User: My target is an ASCH domain-containing protein from Staphylococcus.

Target sequence: MAIEDYWKTFVSHYPKYQNKPYTAWQFGVDPNKLADLVKRGIKTATTSGLAFYIADQEPLPKVGDLSMVLDAQNNPICIIKNTKVYQTPFSEVSEMHAYKEGEGDRTLNYWRTVHTDFFMKEFNSINQSFSEEEIMVCEEFECIHTF

Starting binder: QNLLSGEYSEEDKEEIKREFREFRKKVKDKKLKKLDSAEKSAFIRLVARLFKKYGREFLIEVFSSFAKEDPKERDLYEEALNLVKNEQIGQVKI

Predicted structure:
Amino acid sequence: MAIEDYWKTFVSHYPKYQNKPYTAWQFGVDPNKLADLVKRGIKTATTSGLAFYIADQEPLPKVGDLSMVLDAQNNPICIIKNTKVYQTPFSEVSEMHAYKEGEGDRTLNYWRTVHTDFFMKEFNSINQSFSEEEIMVCEEFECIHTF
Amino acid sequence: QNLLSGEYSEEDKEEIKREFREFRKKVKDKKLKKLDSAEKSAFIRLVARLFKKYGREFLIEVFSSFAKEDPKERDLYEEALNLVKNEQIGQVKI
């Protein structure tokens, strides 16, 4: 069943979204685990790097954005709707944001360890060095439908 | 520059092949399933840049063709084809 068929099913239950745009994507780390955390209501936030939006000339995420979260095999797991978007230096990401990301023991220390490792590699892939001054794009969301 | 309806040149195809070979070399010849999270993110961004340059329909045709003709790079071309078909070309989030 194609991703578009899953969207069609969703809008059949929620007609107000019939003409709204959406994107479909996998989380960049452990996509099966992170998608499950979202479906279970444990993960309600995500993080990406501002530098990559600028480098690729991509529009920033905004409140109200709809996303279809996929597992590692591109199966739709759920639909999320952004409720808050903000930017902050990596060094200033809060304990509450780390808790909302829902990973590991949900502590800031765990969050910083995992995200430092990921971003060091991601910045190296564009021949740049990661620093804790890099601006994070933080999104909060709610799961509005599960498949 | 490319036009709709498959008016691309051999130079465009060779550029795309070169980009994939350079990516494979950068990840030390790892197969797709062995890439770490950041390497997968870099691959998605590569495909996204090509998508903006060449458009959806051209890349579907090209990646389908390359997957059939090149078993060594087939894993990357098949994944690129999936990314383009589903438009999974946005920034990676964790």

Where is the site?

Model: It spans target strands carrying W25, T46 and E139, the G28–V29 loop, and helices bearing F52, D56, F118 and E122. The binder meets it mainly through its second helix and C-terminal tail. All structures and binding effects here are predictions from computer models, not measurements.

User: Is the S41R, K93R, I94V variant predicted to be the better binder?

Model: No, predicted far worse, with no reliable bound structure. Originally, S41 hydrogen-bonds to target E122, K93 pairs with target E139, and I94 lies against target H115 and F118. Any of these mutations could be responsible.

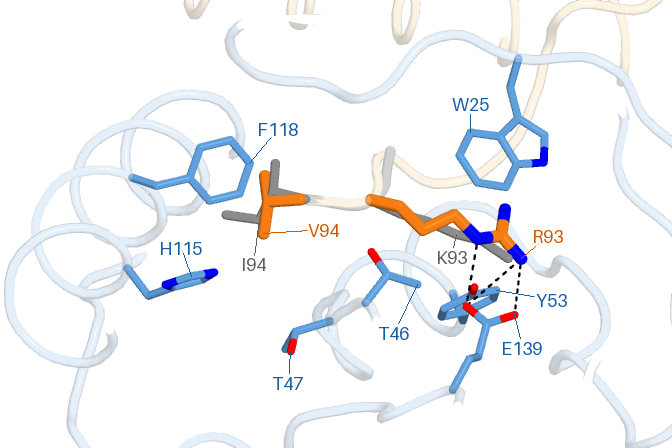
I94V and K93R near target W25, F118 and E139, with old side chains gray, new ones orange and target residues blue. Each close-up shows one of several predicted models, with close polar atoms joined by dashes; some don't hold up in repeat predictions, and the text doesn't count them.

User: Does K26Q with I94L gain or lose affinity?

Model: It gains predicted affinity and becomes the parent sequence. Q26 gives up a hydrogen bond to the target's S125 backbone. L94 keeps isoleucine's contacts and adds a backbone hydrogen bond to target K43. Leucine may seat the tail better, though neither mutation is tested alone.

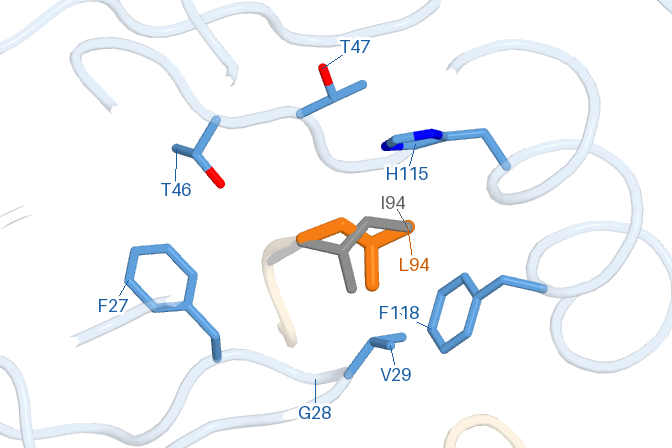
I94L among target V29, T46, H115 and F118.

User: Should I expect S65K, Q88M, Q91I to bind better or worse than the parent sequence?

Model: Better, in the model, so all three carry forward. K65 has no stable target contact. M88 trades a hydrogen bond to target N74 for packing against A24, L70 and N74. I91 loses its hydrogen bond to target D56 but stays against F52 and Y53, aromatics that plausibly suit a nonpolar neighbor.

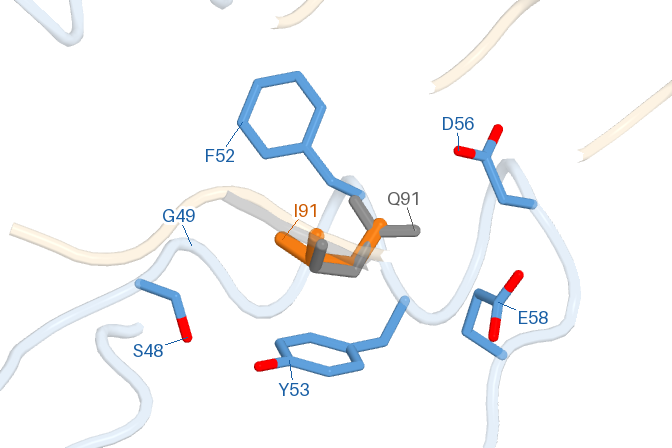
Q91I beside target F52, Y53, D56 and E58.

User: Any binding penalty from K93M?

Model: Yes, a large predicted penalty. Methionine still touches target W25 and T46 and keeps the backbone hydrogen bond to G28, but cannot form lysine's salt bridge with E139. That charge pair appears to matter.

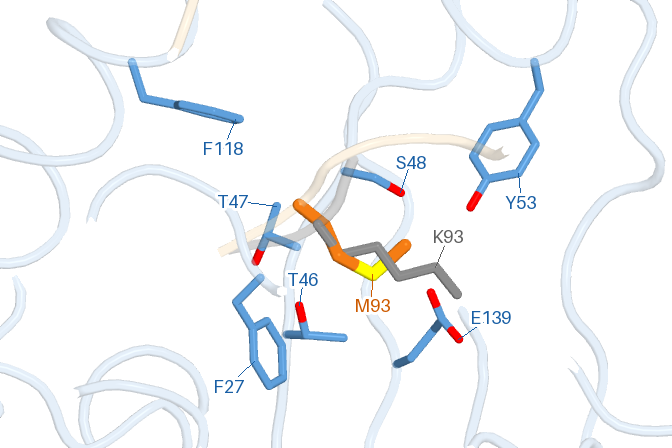
K93M near target F27, T46 and E139.

User: Characterise the binding outcome of F43L.

Model: Essentially unchanged predicted binding, so the parent sequence stays. Neither side chain at this second-helix position holds a contact with the target.

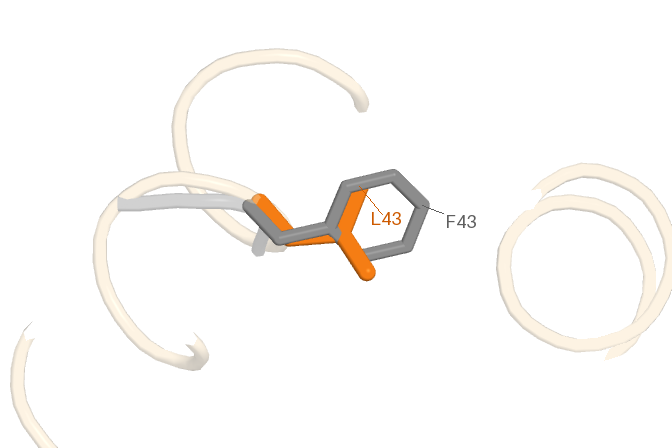
F43L, with no target residue close enough to draw.

User: Is S37A, N82E, I91R predicted to be an improvement?

Model: No, predicted comparable. A37 loses a hydrogen bond to the target's V29 backbone, while position 82 still only grazes target N74. R91 stays against target F52 and Y53 and adds a salt bridge to D56. Gains and losses may cancel.

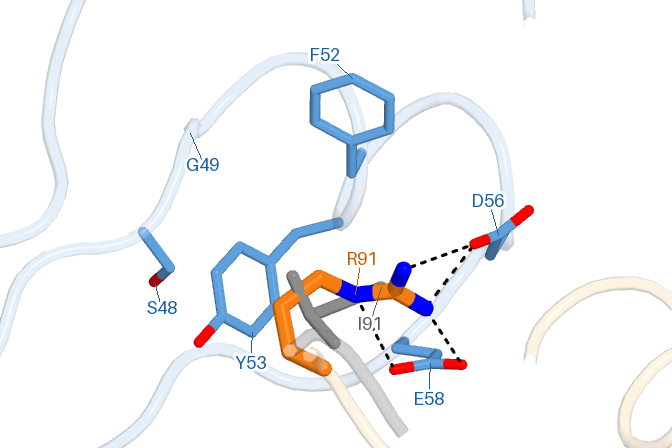
I91R beside target F52, Y53 and D56.

User: Tell me whether K52G, M88F, L94E gains or loses affinity.

Model: It loses a great deal of predicted affinity. G52 drops the salt bridge to target E58, and F88 loses contact with target L70 and N74. E94 keeps the backbone hydrogen bonds but puts an acid against target V29 and F118, probably a costly setting for it. The blame cannot be divided.

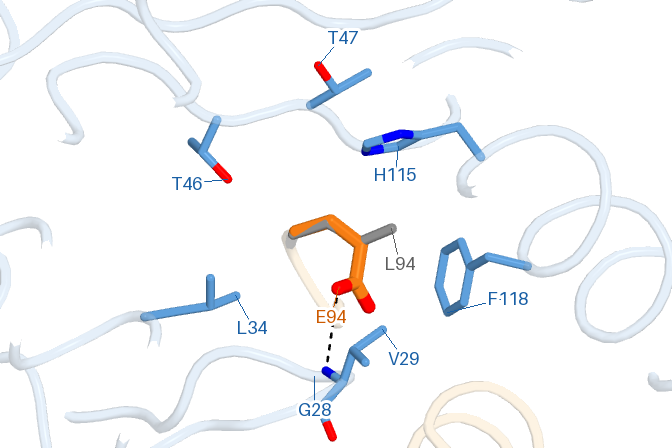
L94E among target V29, H115 and F118.

User: I'm considering ordering R45D. Does it bind better or worse?

Model: Far worse by prediction, with no trustworthy docked arrangement. R45, in the second helix, lies against target F52 and forms a salt bridge with D56. Aspartate is shorter and reverses the charge, so it would likely repel D56.

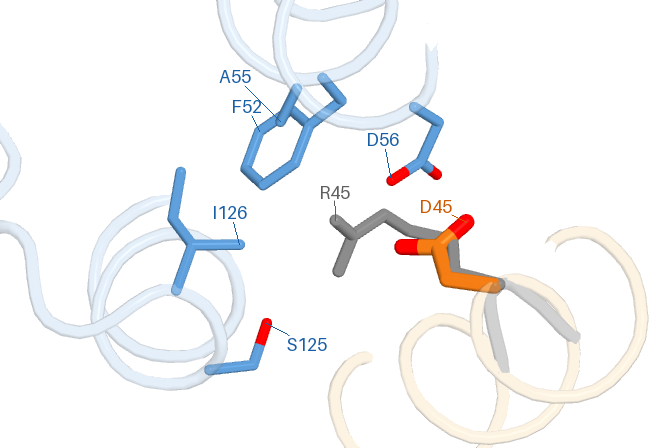
R45D laid onto the parent sequence's pose, near target F52, D56 and I126.

User: Is there a penalty for R45W, K52R, I91W?

Model: Yes, a heavy predicted one, and the model settles on no dependable complex. Tryptophan cannot replace R45's salt bridge to target D56, and two bulky rings may crowd target F52. R52 keeps its charge, but its separate effect is unknown.

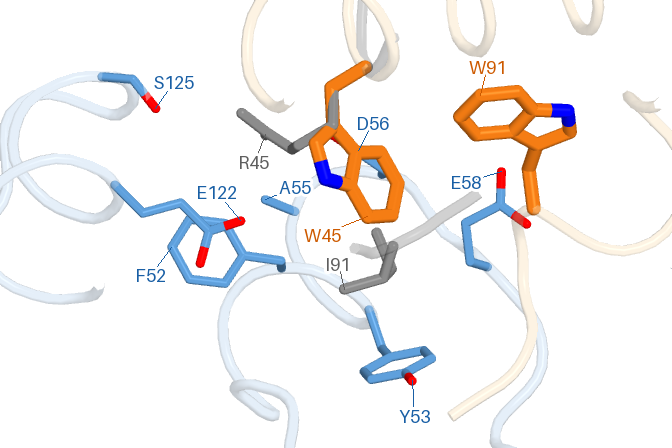
R45W and I91W laid onto the parent sequence's pose, near target F52, Y53 and D56.

User: How would you characterise S37W, A42T, K93Y?

Model: Severely impaired predicted binding. W37 loses serine's hydrogen bond to target V29, and T42, like alanine, only brushes target S125. Y93 hydrogen-bonds to target Y53 but forfeits the E139 salt bridge. That echoes K93M, although the other mutations may contribute.

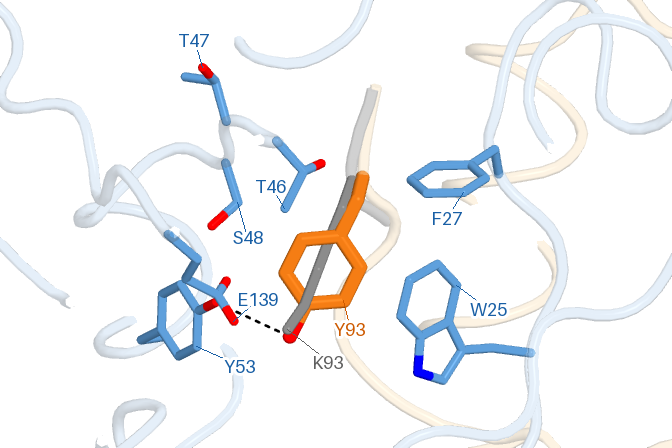
K93Y among target W25, Y53 and E139.

User: Is A38L predicted to be the better binder?

Model: No, predicted far worse. Alanine sits against target K121 and E122. Leucine also reaches F118, but the binder's neighboring S37 loses its hold on target V29 and F118. The extra bulk seems to disturb a close fit.

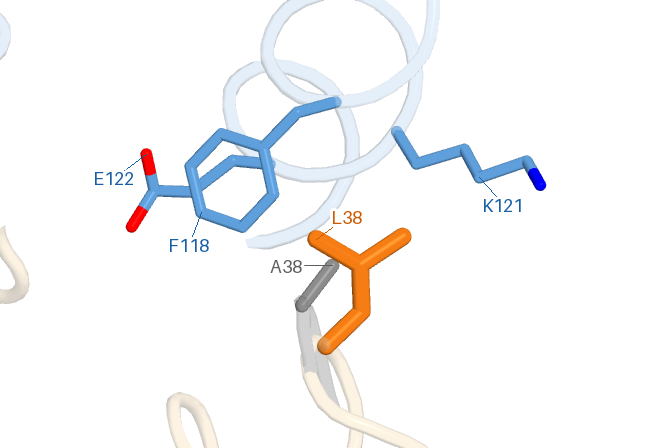
A38L against target F118, K121 and E122.

User: Does M88Q gain or lose affinity?

Model: Neither; predicted affinity is about the same, and M88 stays. Glutamine still touches target L70 and restores the hydrogen bond to N74. This reversion suggests the earlier three-mutation gain owes more to Q91I or S65K.

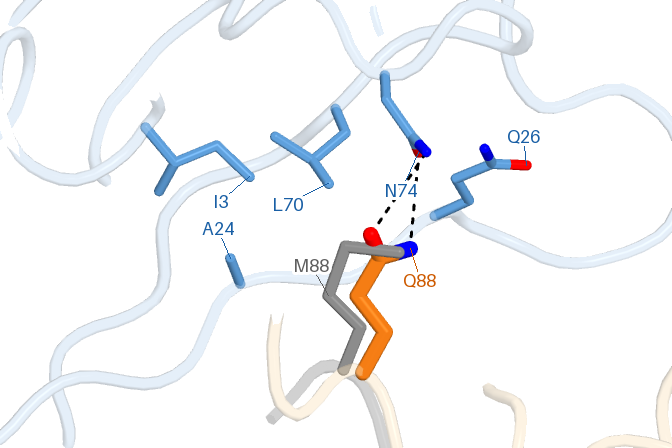
M88Q near target A24, L70 and N74.

User: Would S41R, I91L, L94K bind better or worse?

Model: Much worse, as modelled, with no convincing bound structure. The mutations replace the small serine against target E122, reshape the contact with target F52 and Y53, and bring charge to target F118. Both variants containing S41R fare badly, but neither isolates it.

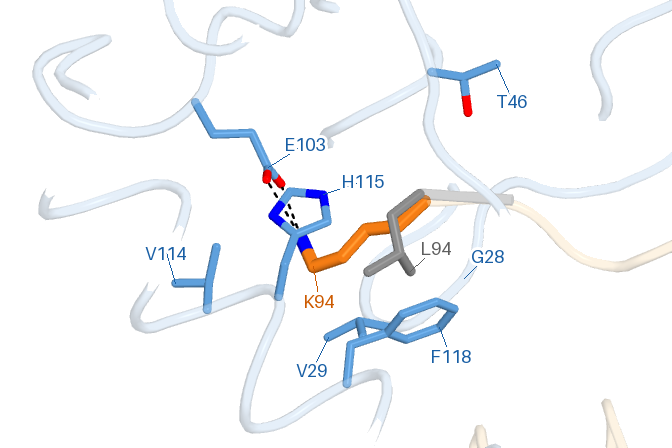
L94K near target V29, H115 and F118.

User: Any penalty from D29G?

Model: None predicted, and no bonus either. This binder loop position has no lasting target contact as aspartate or glycine.

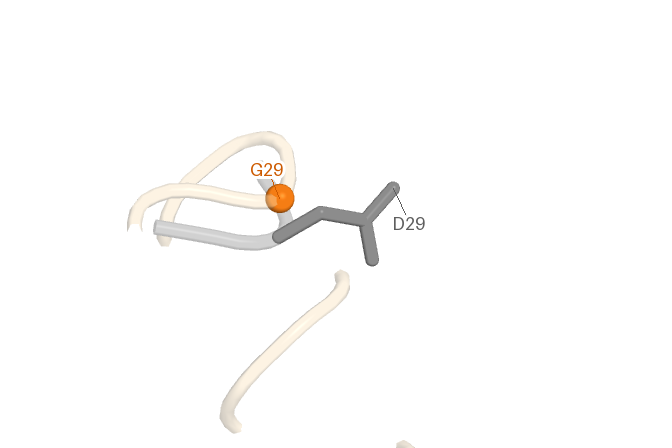
D29G, with no target residue within drawing range.

User: Characterise the outcome of A48L, N82H, M88V.

Model: Strongly impaired predicted binding. L48 reaches target D56 and E58, H82 hydrogen-bonds to target N74, and V88 retains only L70. A nonpolar leucine beside acids, or the shorter valine, could be costly, but the contacts do not clearly explain so large a drop.

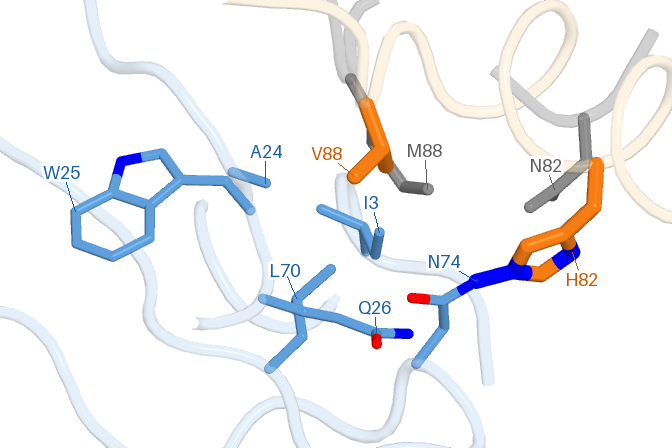
M88V and N82H near target A24, L70 and N74.

User: Is A48R predicted to be the better binder?

Model: Yes, predicted better, and it becomes the parent sequence. Alanine only skims target E58, whereas arginine lies along D56 and E58 and forms a salt bridge with D56. The binder's R45 also shifts from target F52 toward I126. Unlike leucine, arginine complements this acidic patch, which likely explains the gain.

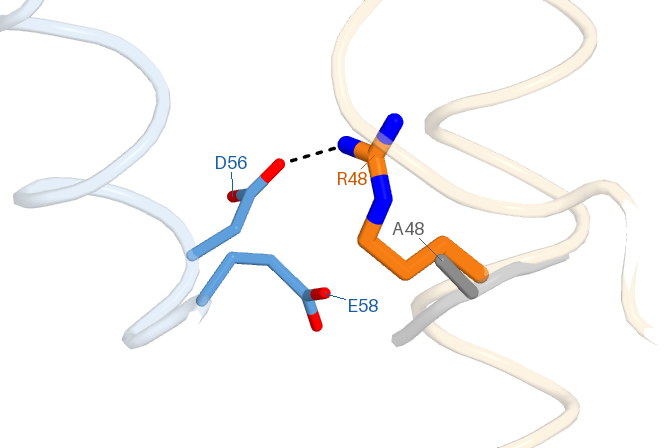
A48R beside target D56 and E58.

User: Tell me whether K52A, E79Y, L94Y gains or loses affinity.

Model: It loses predicted affinity sharply. A52 abandons the bonds to target D56 and E58, and position 79 remains out of contact. Y94 reaches target L34 and hydrogen-bonds to E103, but leaves G28, while binder S37 and S41 lose some packing. Either the missing lysine or the larger ring could be at fault.

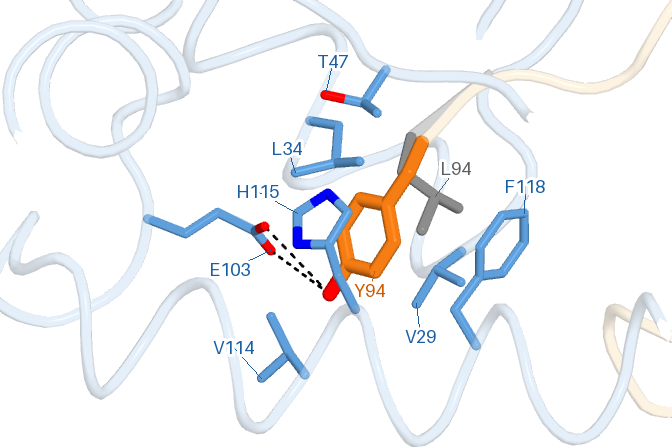
L94Y among target L34, E103, H115 and F118.

User: If I order R49K with E87N, should I expect better or worse binding?

Model: Neither; predicted binding is about the same, so the parent sequence stands. Position 49 has no steady partner either way, and N87 makes only marginal contact with target A24.

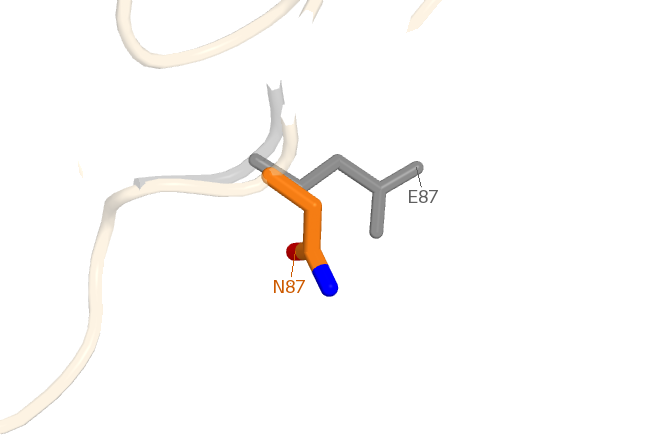
E87N, with no target residue near enough to show.

User: Which design comes out best overall?

Model: The one carrying K26Q, A48R, S65K, Q88M, Q91I and I94L. It is predicted to bind far better than the start, with a confidently modelled interface.

Final binder: QNLLSGEYSEEDKEEIKREFREFRKQVKDKKLKKLDSAEKSAFIRLVRRLFKKYGREFLIEVFSKFAKEDPKERDLYEEALNLVKNEMIGIVKL

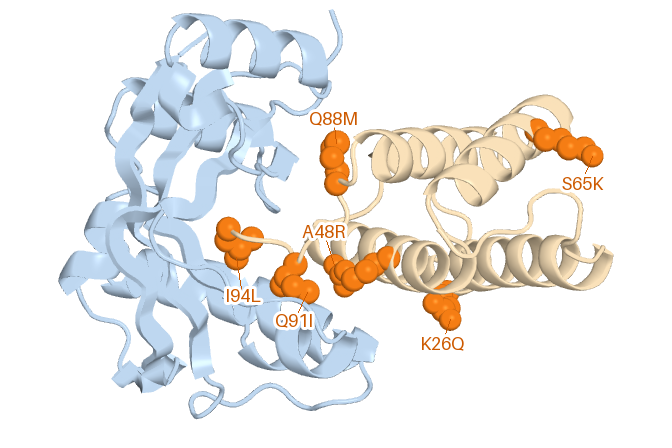
The final complex, with the target pale blue, the binder pale orange and side chains that differ from the start as orange spheres.

User: What does this target want from a binder?

Model: The predictions favor positive side chains facing its acids: binder R45 and R48 at target D56, K52 at E58, and K93 at E139. Single mutations support this at 45, 48 and 93, while the evidence for K52 comes only from combinations.

Where the second helix approaches target F118, K121 and E122, they favor small residues, most clearly A38 and probably S37 and S41. In the tail, they favor leucine at 94, against target V29, H115 and F118, with its backbone hydrogen-bonded to K43, T46 and T47. Isoleucine suits 91, beside target F52 and Y53, though arginine seems tolerated. Methionine or glutamine serves at 88, against target L70.

Avoid an acid at 45, a neutral residue at 93 and bulk at 38. Charged or aromatic residues at 94 and removal of K52 also look risky, though they appear only alongside other mutations.